The target is small ribosomal subunit protein uS8, from bacteria.

Target sequence: MLTDPIADFLTRIRNAQNAGKASTFAPNSRIKIAIAEVLKNNKYISDYKVQDKKIEISFNKENIKLNLKRVSKPGQRIYVNNKNIPKVLSGMGIALLSTSEGIMTGKEAKKKNLGGELLCTVY

Starting nanobody, numbered sequentially along the chain: QWQLVESGGGLVQAGGSLRLSCTASGRPFSEFIMGWYRQTAGNEREWVAFIGRGRGGRYADSVKGRFTISRDNAKNTVYLQMNSLKPEDTAVYYCARVPESGNSYRGMLYWGQGTPVTVSS

A model of the two together, with the target as the first chain:
Amino acid sequence: MLTDPIADFLTRIRNAQNAGKASTFAPNSRIKIAIAEVLKNNKYISDYKVQDKKIEISFNKENIKLNLKRVSKPGQRIYVNNKNIPKVLSGMGIALLSTSEGIMTGKEAKKKNLGGELLCTVY
Amino acid sequence: QWQLVESGGGLVQAGGSLRLSCTASGRPFSEFIMGWYRQTAGNEREWVAFIGRGRGGRYADSVKGRFTISRDNAKNTVYLQMNSLKPEDTAVYYCARVPESGNSYRGMLYWGQGTPVTVSS
């Protein structure tokens, strides 16, 4: 039984890259689609596809393996305002936030003067 | 003890090239992700490029196609080949080691002293 579907999703991505797989699958959800879109647009994954009840994440073998850290958890939610959004490694990585206007990078949220739930960091 | 020493900076005409070097003393850094950052006066340091343990590298959009990062693990050295330099590339360039732990969502880096690069028009 999944108590943190986002953590499960990130773990599947991490495990597939560590195993050298070209892709991985997870149960579909709106939040996972939104996260995948941010990862694709920031070139952390090569692509994603949604088919039926699954989302497929595709990797480029030339890519550096991702470092994915779940931050906010169901047992302890972490919220930040637009002034407290962390920079990940001085801009090398990204923070993903869930805001009133959707899931976006910390940089995008700061430009829009939005805060939200700090979902994870990536680098 | 761990120290990073950058070299290779200097004055160059627009369109020219420079190759920056960063050598680590102490422990070998073949197991770490290494990177280059730069800082202009009055601004925060911004990332430029980084290279994984293997051959993979990532670049900021502003330098893609012009800069190439590489490493020589036998020499504990990371290089940044900078071609087609522009005046906006003028900055102090820093070599950095990416932290081993991903536990901090704020991120912490270890820096060298920097090597200044000036690109004249």

All structures and binding effects here are model predictions, and experiments might show something different.

## Step 1: G56F+R58Y

The G56F+R58Y form of the binder is predicted to grip the target less tightly than the start, which remains the working design. Both swaps put aromatic rings into CDR2, but neither form has a reliable pose, so contacts cannot explain the loss.

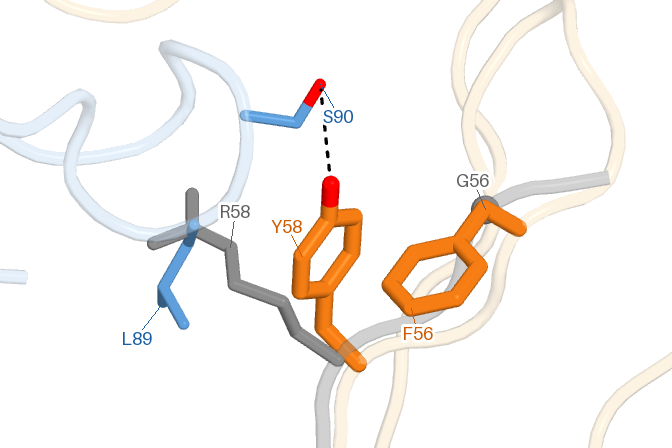
R58Y and G56F near target Leu89 and Ser90, with the old binder laid onto the new pose, old side chains gray, new ones orange and target residues blue. Each close-up shows one of several predicted models, with close polar atoms joined by dashes; the text goes by what most predictions agree on, which may be fewer bonds.

## Step 2: R106M+L109M

With R106M+L109M, affinity will probably stay put. The two CDR3 methionines remove a positive charge and a branched side chain, yet the binder's placement stays uncertain. Neither is kept.

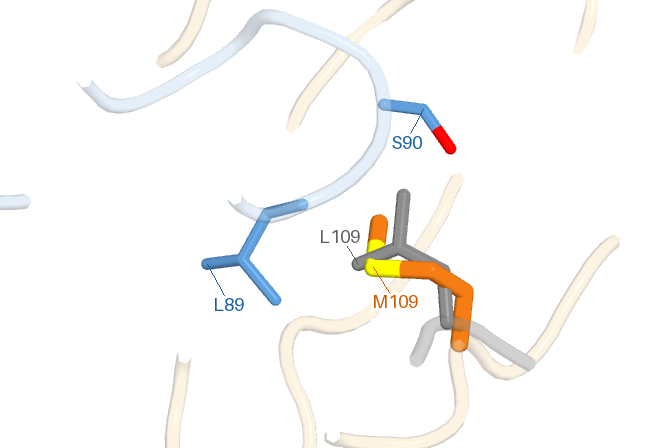
L109M beside target Leu89 and Ser90.

## Step 3: G57M+S101Y

If G57M+S101Y is made, binding is likely to be poorer. The swaps add bulk to CDR2 and CDR3, with no dependable pose to show whether crowding is the cause. The start stays in place.

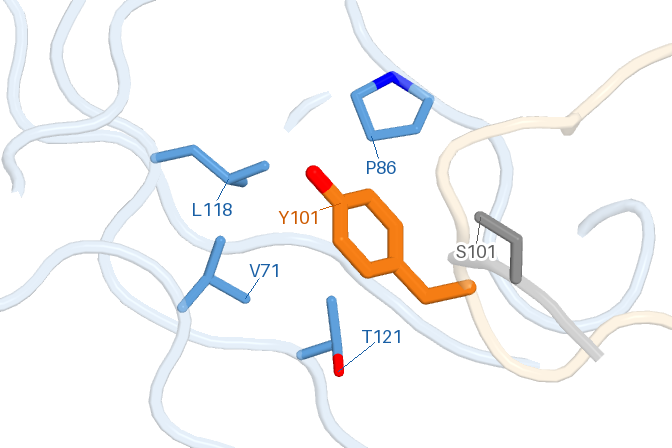
S101Y overlaid on the new pose, with target Val71, Pro86, Leu118 and Thr121.

## Step 4: R58K+R106Q

The R58K+R106Q form is expected to hold the target less tightly and is set aside. Lysine keeps the charge at binder position 58, while glutamine removes it at 106. The contacts of both are unresolved.

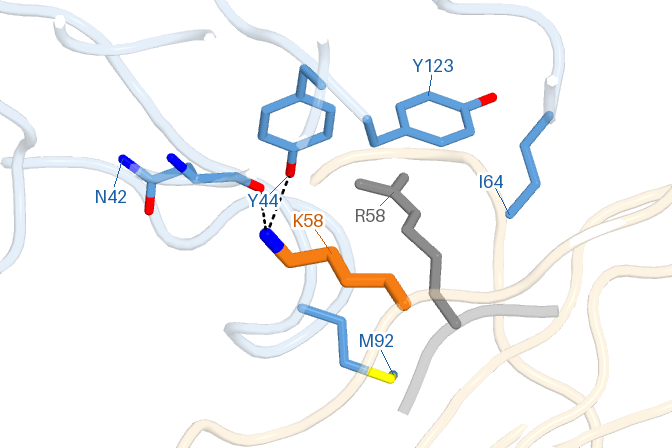
R58K near target Tyr44, Ile64, Met92 and Tyr123.

## Step 5: R58H+S101T

With R58H+S101T, affinity will probably decrease, so the pair is dropped. Histidine is shorter than arginine and mostly neutral, and threonine adds a methyl group to serine. Again, no trustworthy pose explains the result.

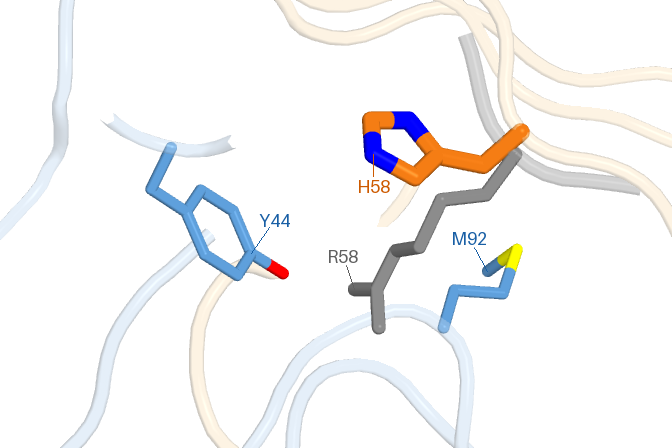
R58H overlaid on the new pose, with target Tyr44 and Met92.

## Step 6: G52R+S101V

If G52R+S101V is made, binding is likely to be poorer. CDR2 gains a long, charged side chain and CDR3 loses a hydroxyl, but where they meet the target is unclear. Neither swap carries forward.

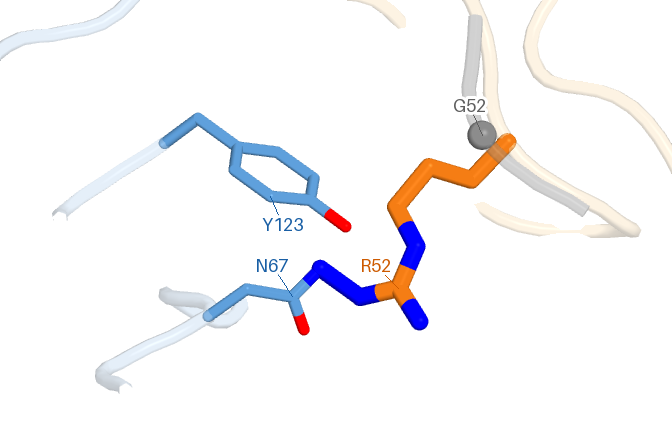
G52R overlaid on the new pose, with target Asn67 and Tyr123.

## Step 7: F50W+R58V

The F50W+R58V form is predicted to grip less tightly and is not kept. It enlarges one CDR2 side chain and shortens another without settling the pose. Every pair that replaces binder Arg58 has lost ground, which suggests arginine is useful there, although the partner swaps could be responsible.

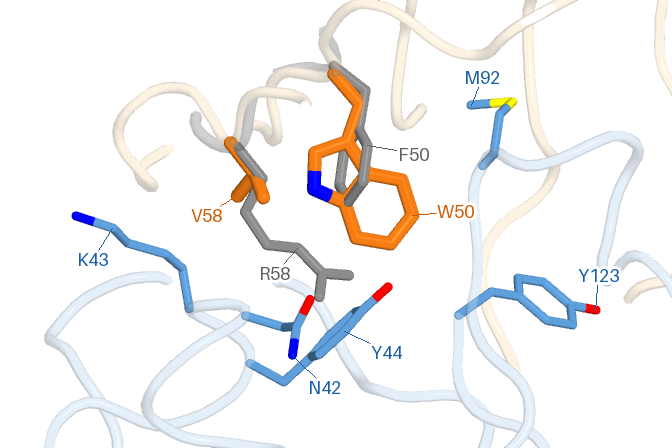
F50W and R58V overlaid on the new pose, with target Tyr44, Met92 and Tyr123.

## Step 8: G56L+S101G

With G56L+S101G, affinity will probably stay about the same. This variant does adopt a defined pose: binder Leu56 rests against target Asn60 and Asn63, and the backbone of binder Gly101 hydrogen-bonds to target Tyr123. These contacts bring no clear gain, so the start remains the working design.

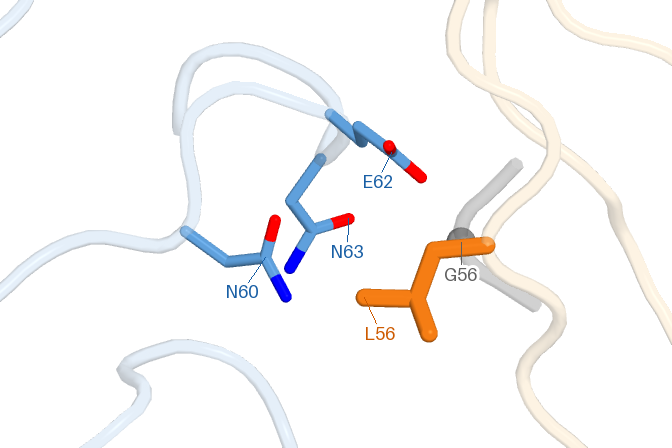
G56L overlaid on the new pose, with target Asn60, Glu62 and Asn63.

## Step 9: F29R+I33Q

If F29R+I33Q is made, binding is likely to be better, and this becomes the working design. The binder now has a defined pose in which Gln33, in CDR1, hydrogen-bonds to target Asn67, something an isoleucine side chain cannot do. Binder Arg29 makes no lasting target contact. Glutamine is therefore the more plausible contributor, though the pair does not separate their effects.

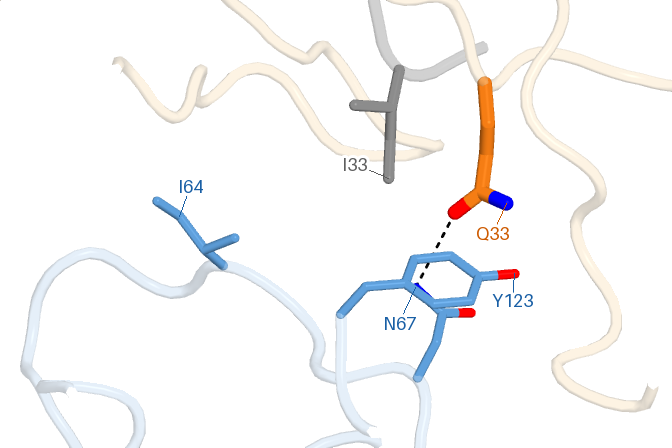
I33Q beside target Ile64, Asn67 and Tyr123.

## Step 10: E100L+Y105M

The E100L+Y105M form is expected to grip less tightly and is dropped. In the working design's CDR3, Glu100 only grazes target Asn67 and Tyr123, whereas Tyr105 lies against target Val71, Pro86, Leu118 and Thr121. After the swaps, the pose becomes uncertain. Flexible methionine may cover this largely nonpolar patch less well than a broad ring, though losing the glutamate could also matter.

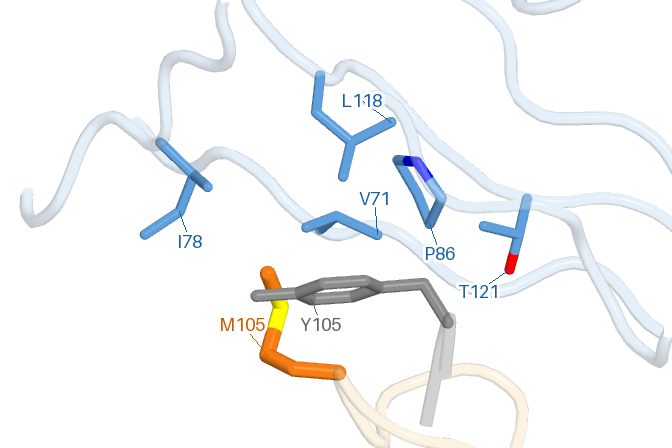
Y105M laid onto the earlier pose, with target Val71, Ile78, Pro86, Leu118 and Thr121.

## Step 11: G102D+N103D

With G102D+N103D, affinity will probably stay put. Binder Gly102 just brushes target Lys69 beforehand, and binder Asn103 has no regular partner. Neither new aspartate engages the target, which may be why the added charge is tolerated. Binder Val98 also loses its contact with target Leu89. The working design is unchanged.

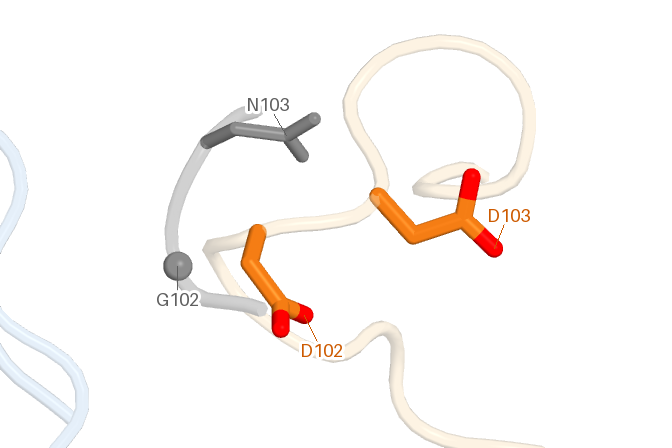
G102D and N103D overlaid on the new pose, with no target residue close enough to draw.

## Step 12: R58K+V98I

If R58K+V98I is made, binding is likely to be much poorer. In the working design, Arg58 lightly touches target Tyr44, Ile64, Lys65, Leu66 and Tyr123, while binder Val98 nestles against target Leu89 and Tyr123. The variant has no reliable pose and is discarded. Both swaps look conservative, but lysine lacks arginine's flat guanidinium group, and isoleucine may overfill valine's space. Either could account for the loss.

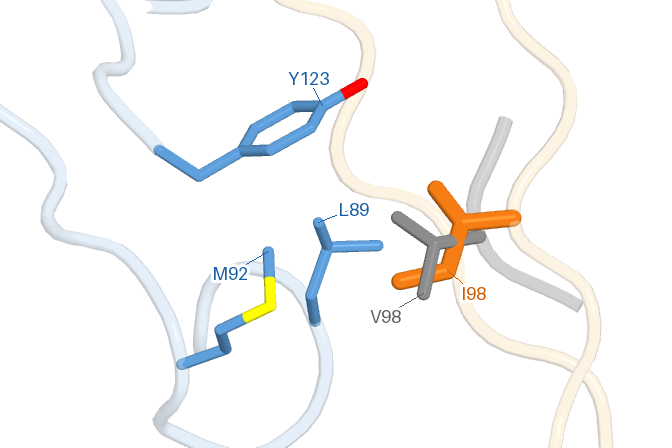
V98I laid onto the earlier pose, with target Leu89, Met92 and Tyr123.

## Step 13: F50L+S101A

The F50L+S101A form is predicted to grip more tightly and becomes the working design. Binder Leu50 sits against target Met92, as phenylalanine does before it. Where binder Ser101 only skims target Tyr123, Ala101 presses on target Asn67 and hydrogen-bonds to it through the backbone.

Other contacts shift too. Binder Gln33 leaves target Asn67 to lie against target Lys65 and bond to its backbone, and binder Trp47 gains a backbone-to-backbone hydrogen bond with target Ser90. Binder Glu44 loses its salt bridge to target Lys87, and binder Val98 leaves target Leu89. The gain may reflect this overall reseating more than either swap.

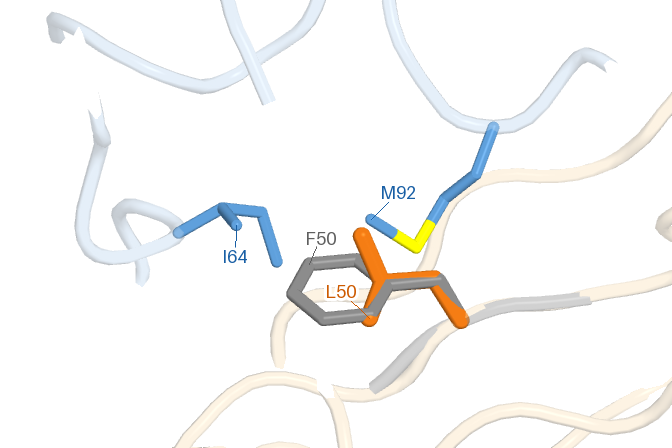
F50L overlaid on the new pose, with target Ile64 and Met92.

## Step 14: Q33L+G54Q

With Q33L+G54Q, affinity will probably decrease. Binder Leu33 cannot make glutamine's hydrogen bond to the target Lys65 backbone and only grazes target Ile64. In CDR2, Gln54 rests on target Asn63, replacing glycine's faint contact with target Lys61, while binder Val98 loses its packing against target Tyr123. The new contact apparently fails to offset the losses, and the pair is dropped.

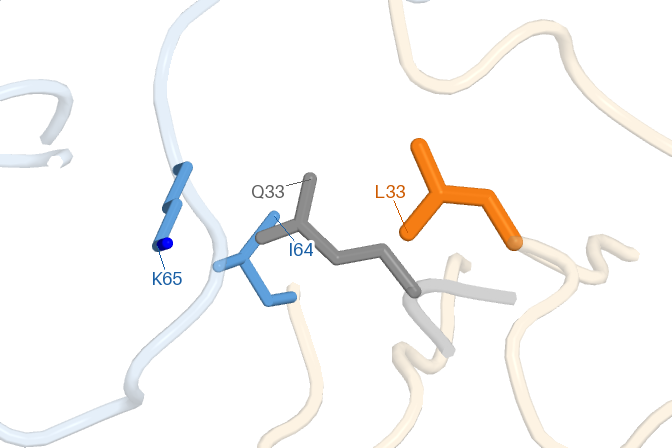
Q33L beside target Ile64 and Lys65.

## Step 15: Q33I+G56S

If Q33I+G56S is made, binding is likely to be much poorer, so neither swap is kept. Beforehand, binder Gln33 bonds to the target Lys65 backbone, and the backbone of binder Gly56 bonds to target Glu62. Afterwards the binder cannot be placed with confidence. Together with steps 9 and 14, this suggests that position 33 needs a hydrogen-bonding side chain, although serine may also disturb CDR2.

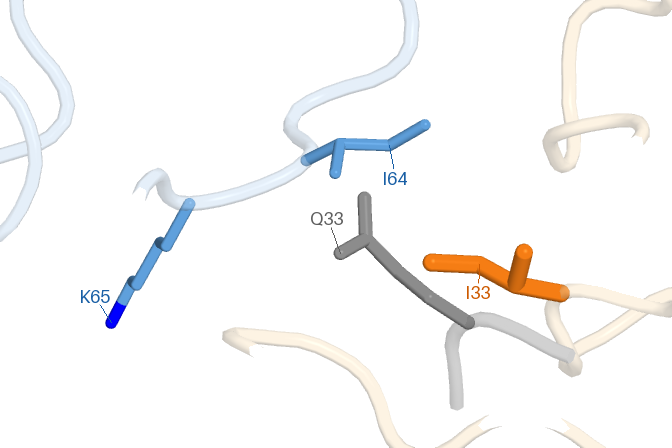
Q33I beside target Ile64 and Lys65.

## Step 16: A101S+R106E

The A101S+R106E form is expected to grip more tightly and becomes the working design. Binder Ser101 keeps the backbone hydrogen bond to target Asn67 but loses alanine's packing there. Neither arginine nor glutamate at binder position 106 makes a steady contact, so the contacts do not explain the gain. One possibility is that the charge reversal suits this lysine-rich target at longer range.

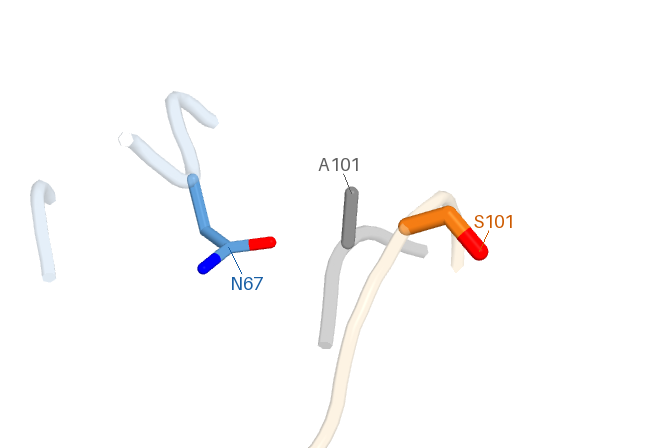
A101S beside target Asn67.

## Step 17: L50F+P99L

With L50F+P99L, affinity will probably increase, and both swaps are kept. The ring of binder Phe50 reaches target Tyr123 as well as Met92. Binder Leu99 has no lasting contact, giving up proline's packing against target Leu89 and Tyr123 and its backbone bond to the latter.

Elsewhere, binder Gln33 returns from target Lys65 to Asn67, binder Tyr37 bonds to the backbone of target Leu89, and binder Val98 regains that leucine. The bond between binder Trp47 and target Ser90 is lost. Removing proline may let CDR3 settle differently. Since the opposite swap at position 50 accompanies a gain in step 13, phenylalanine alone cannot take the credit.

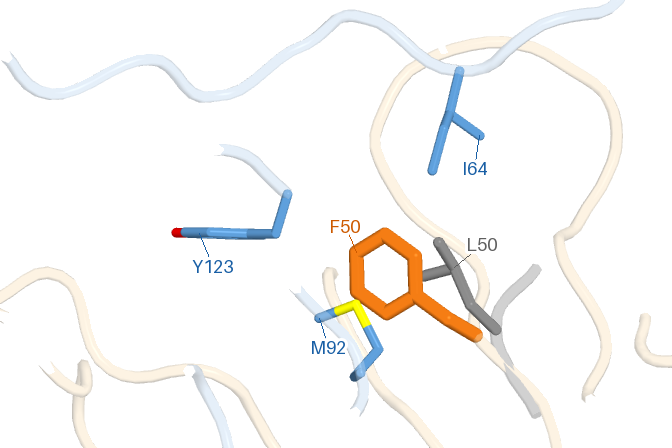
L50F beside target Ile64, Met92 and Tyr123.

## The resulting design

The step 17 design is the best of the series, differing from the start by F29R+I33Q+P99L+R106E. It is predicted to bind far better than the start, with moderate confidence in the modelled interface.

Final sequence: QWQLVESGGGLVQAGGSLRLSCTASGRPRSEFQMGWYRQTAGNEREWVAFIGRGRGGRYADSVKGRFTISRDNAKNTVYLQMNSLKPEDTAVYYCARVLESGNSYEGMLYWGQGTPVTVSS

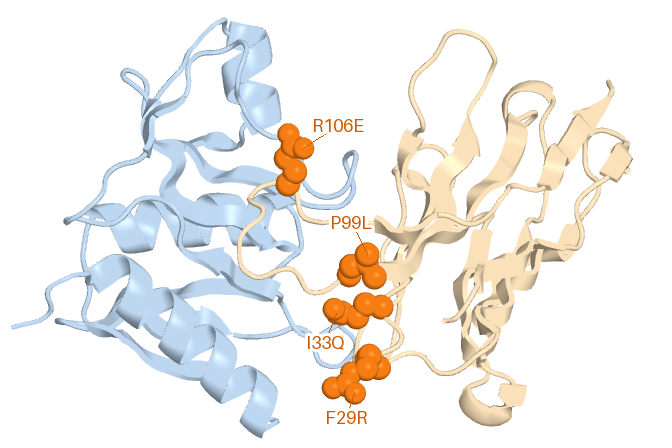
The whole final complex, with the target pale blue, the binder pale orange and side chains that differ from the start as orange spheres.

## What the target wants from a binder

The predictions favor aromatic and aliphatic side chains over the target's nonpolar surfaces. Binder Tyr105 covers target Val71, Ile78, Pro86 and Leu118. Binder Trp47 and Phe50 meet target Met92, with leucine also workable at 50. Binder Val98 and Leu109 lie against target Leu89, and Val98 and Phe50 share target Tyr123.

Around this packing, the favored polar links run from binder Gln33 to target Asn67, from framework Tyr37 to the target Leu89 backbone, and from framework Glu44 to target Lys87. The CDR3 backbone bonds to target Lys69 through Gly102 and to target Leu89 through Glu106, which in the final design also rests on target Pro86 and Lys87. Arginine appears preferred at binder position 58, against target Tyr44.

The predictions argue against leucine or isoleucine at binder position 33, replacing Arg58 even with lysine, enlarging Val98, or trading the Tyr105 ring for methionine. Each of these cautions is inferred from paired swaps.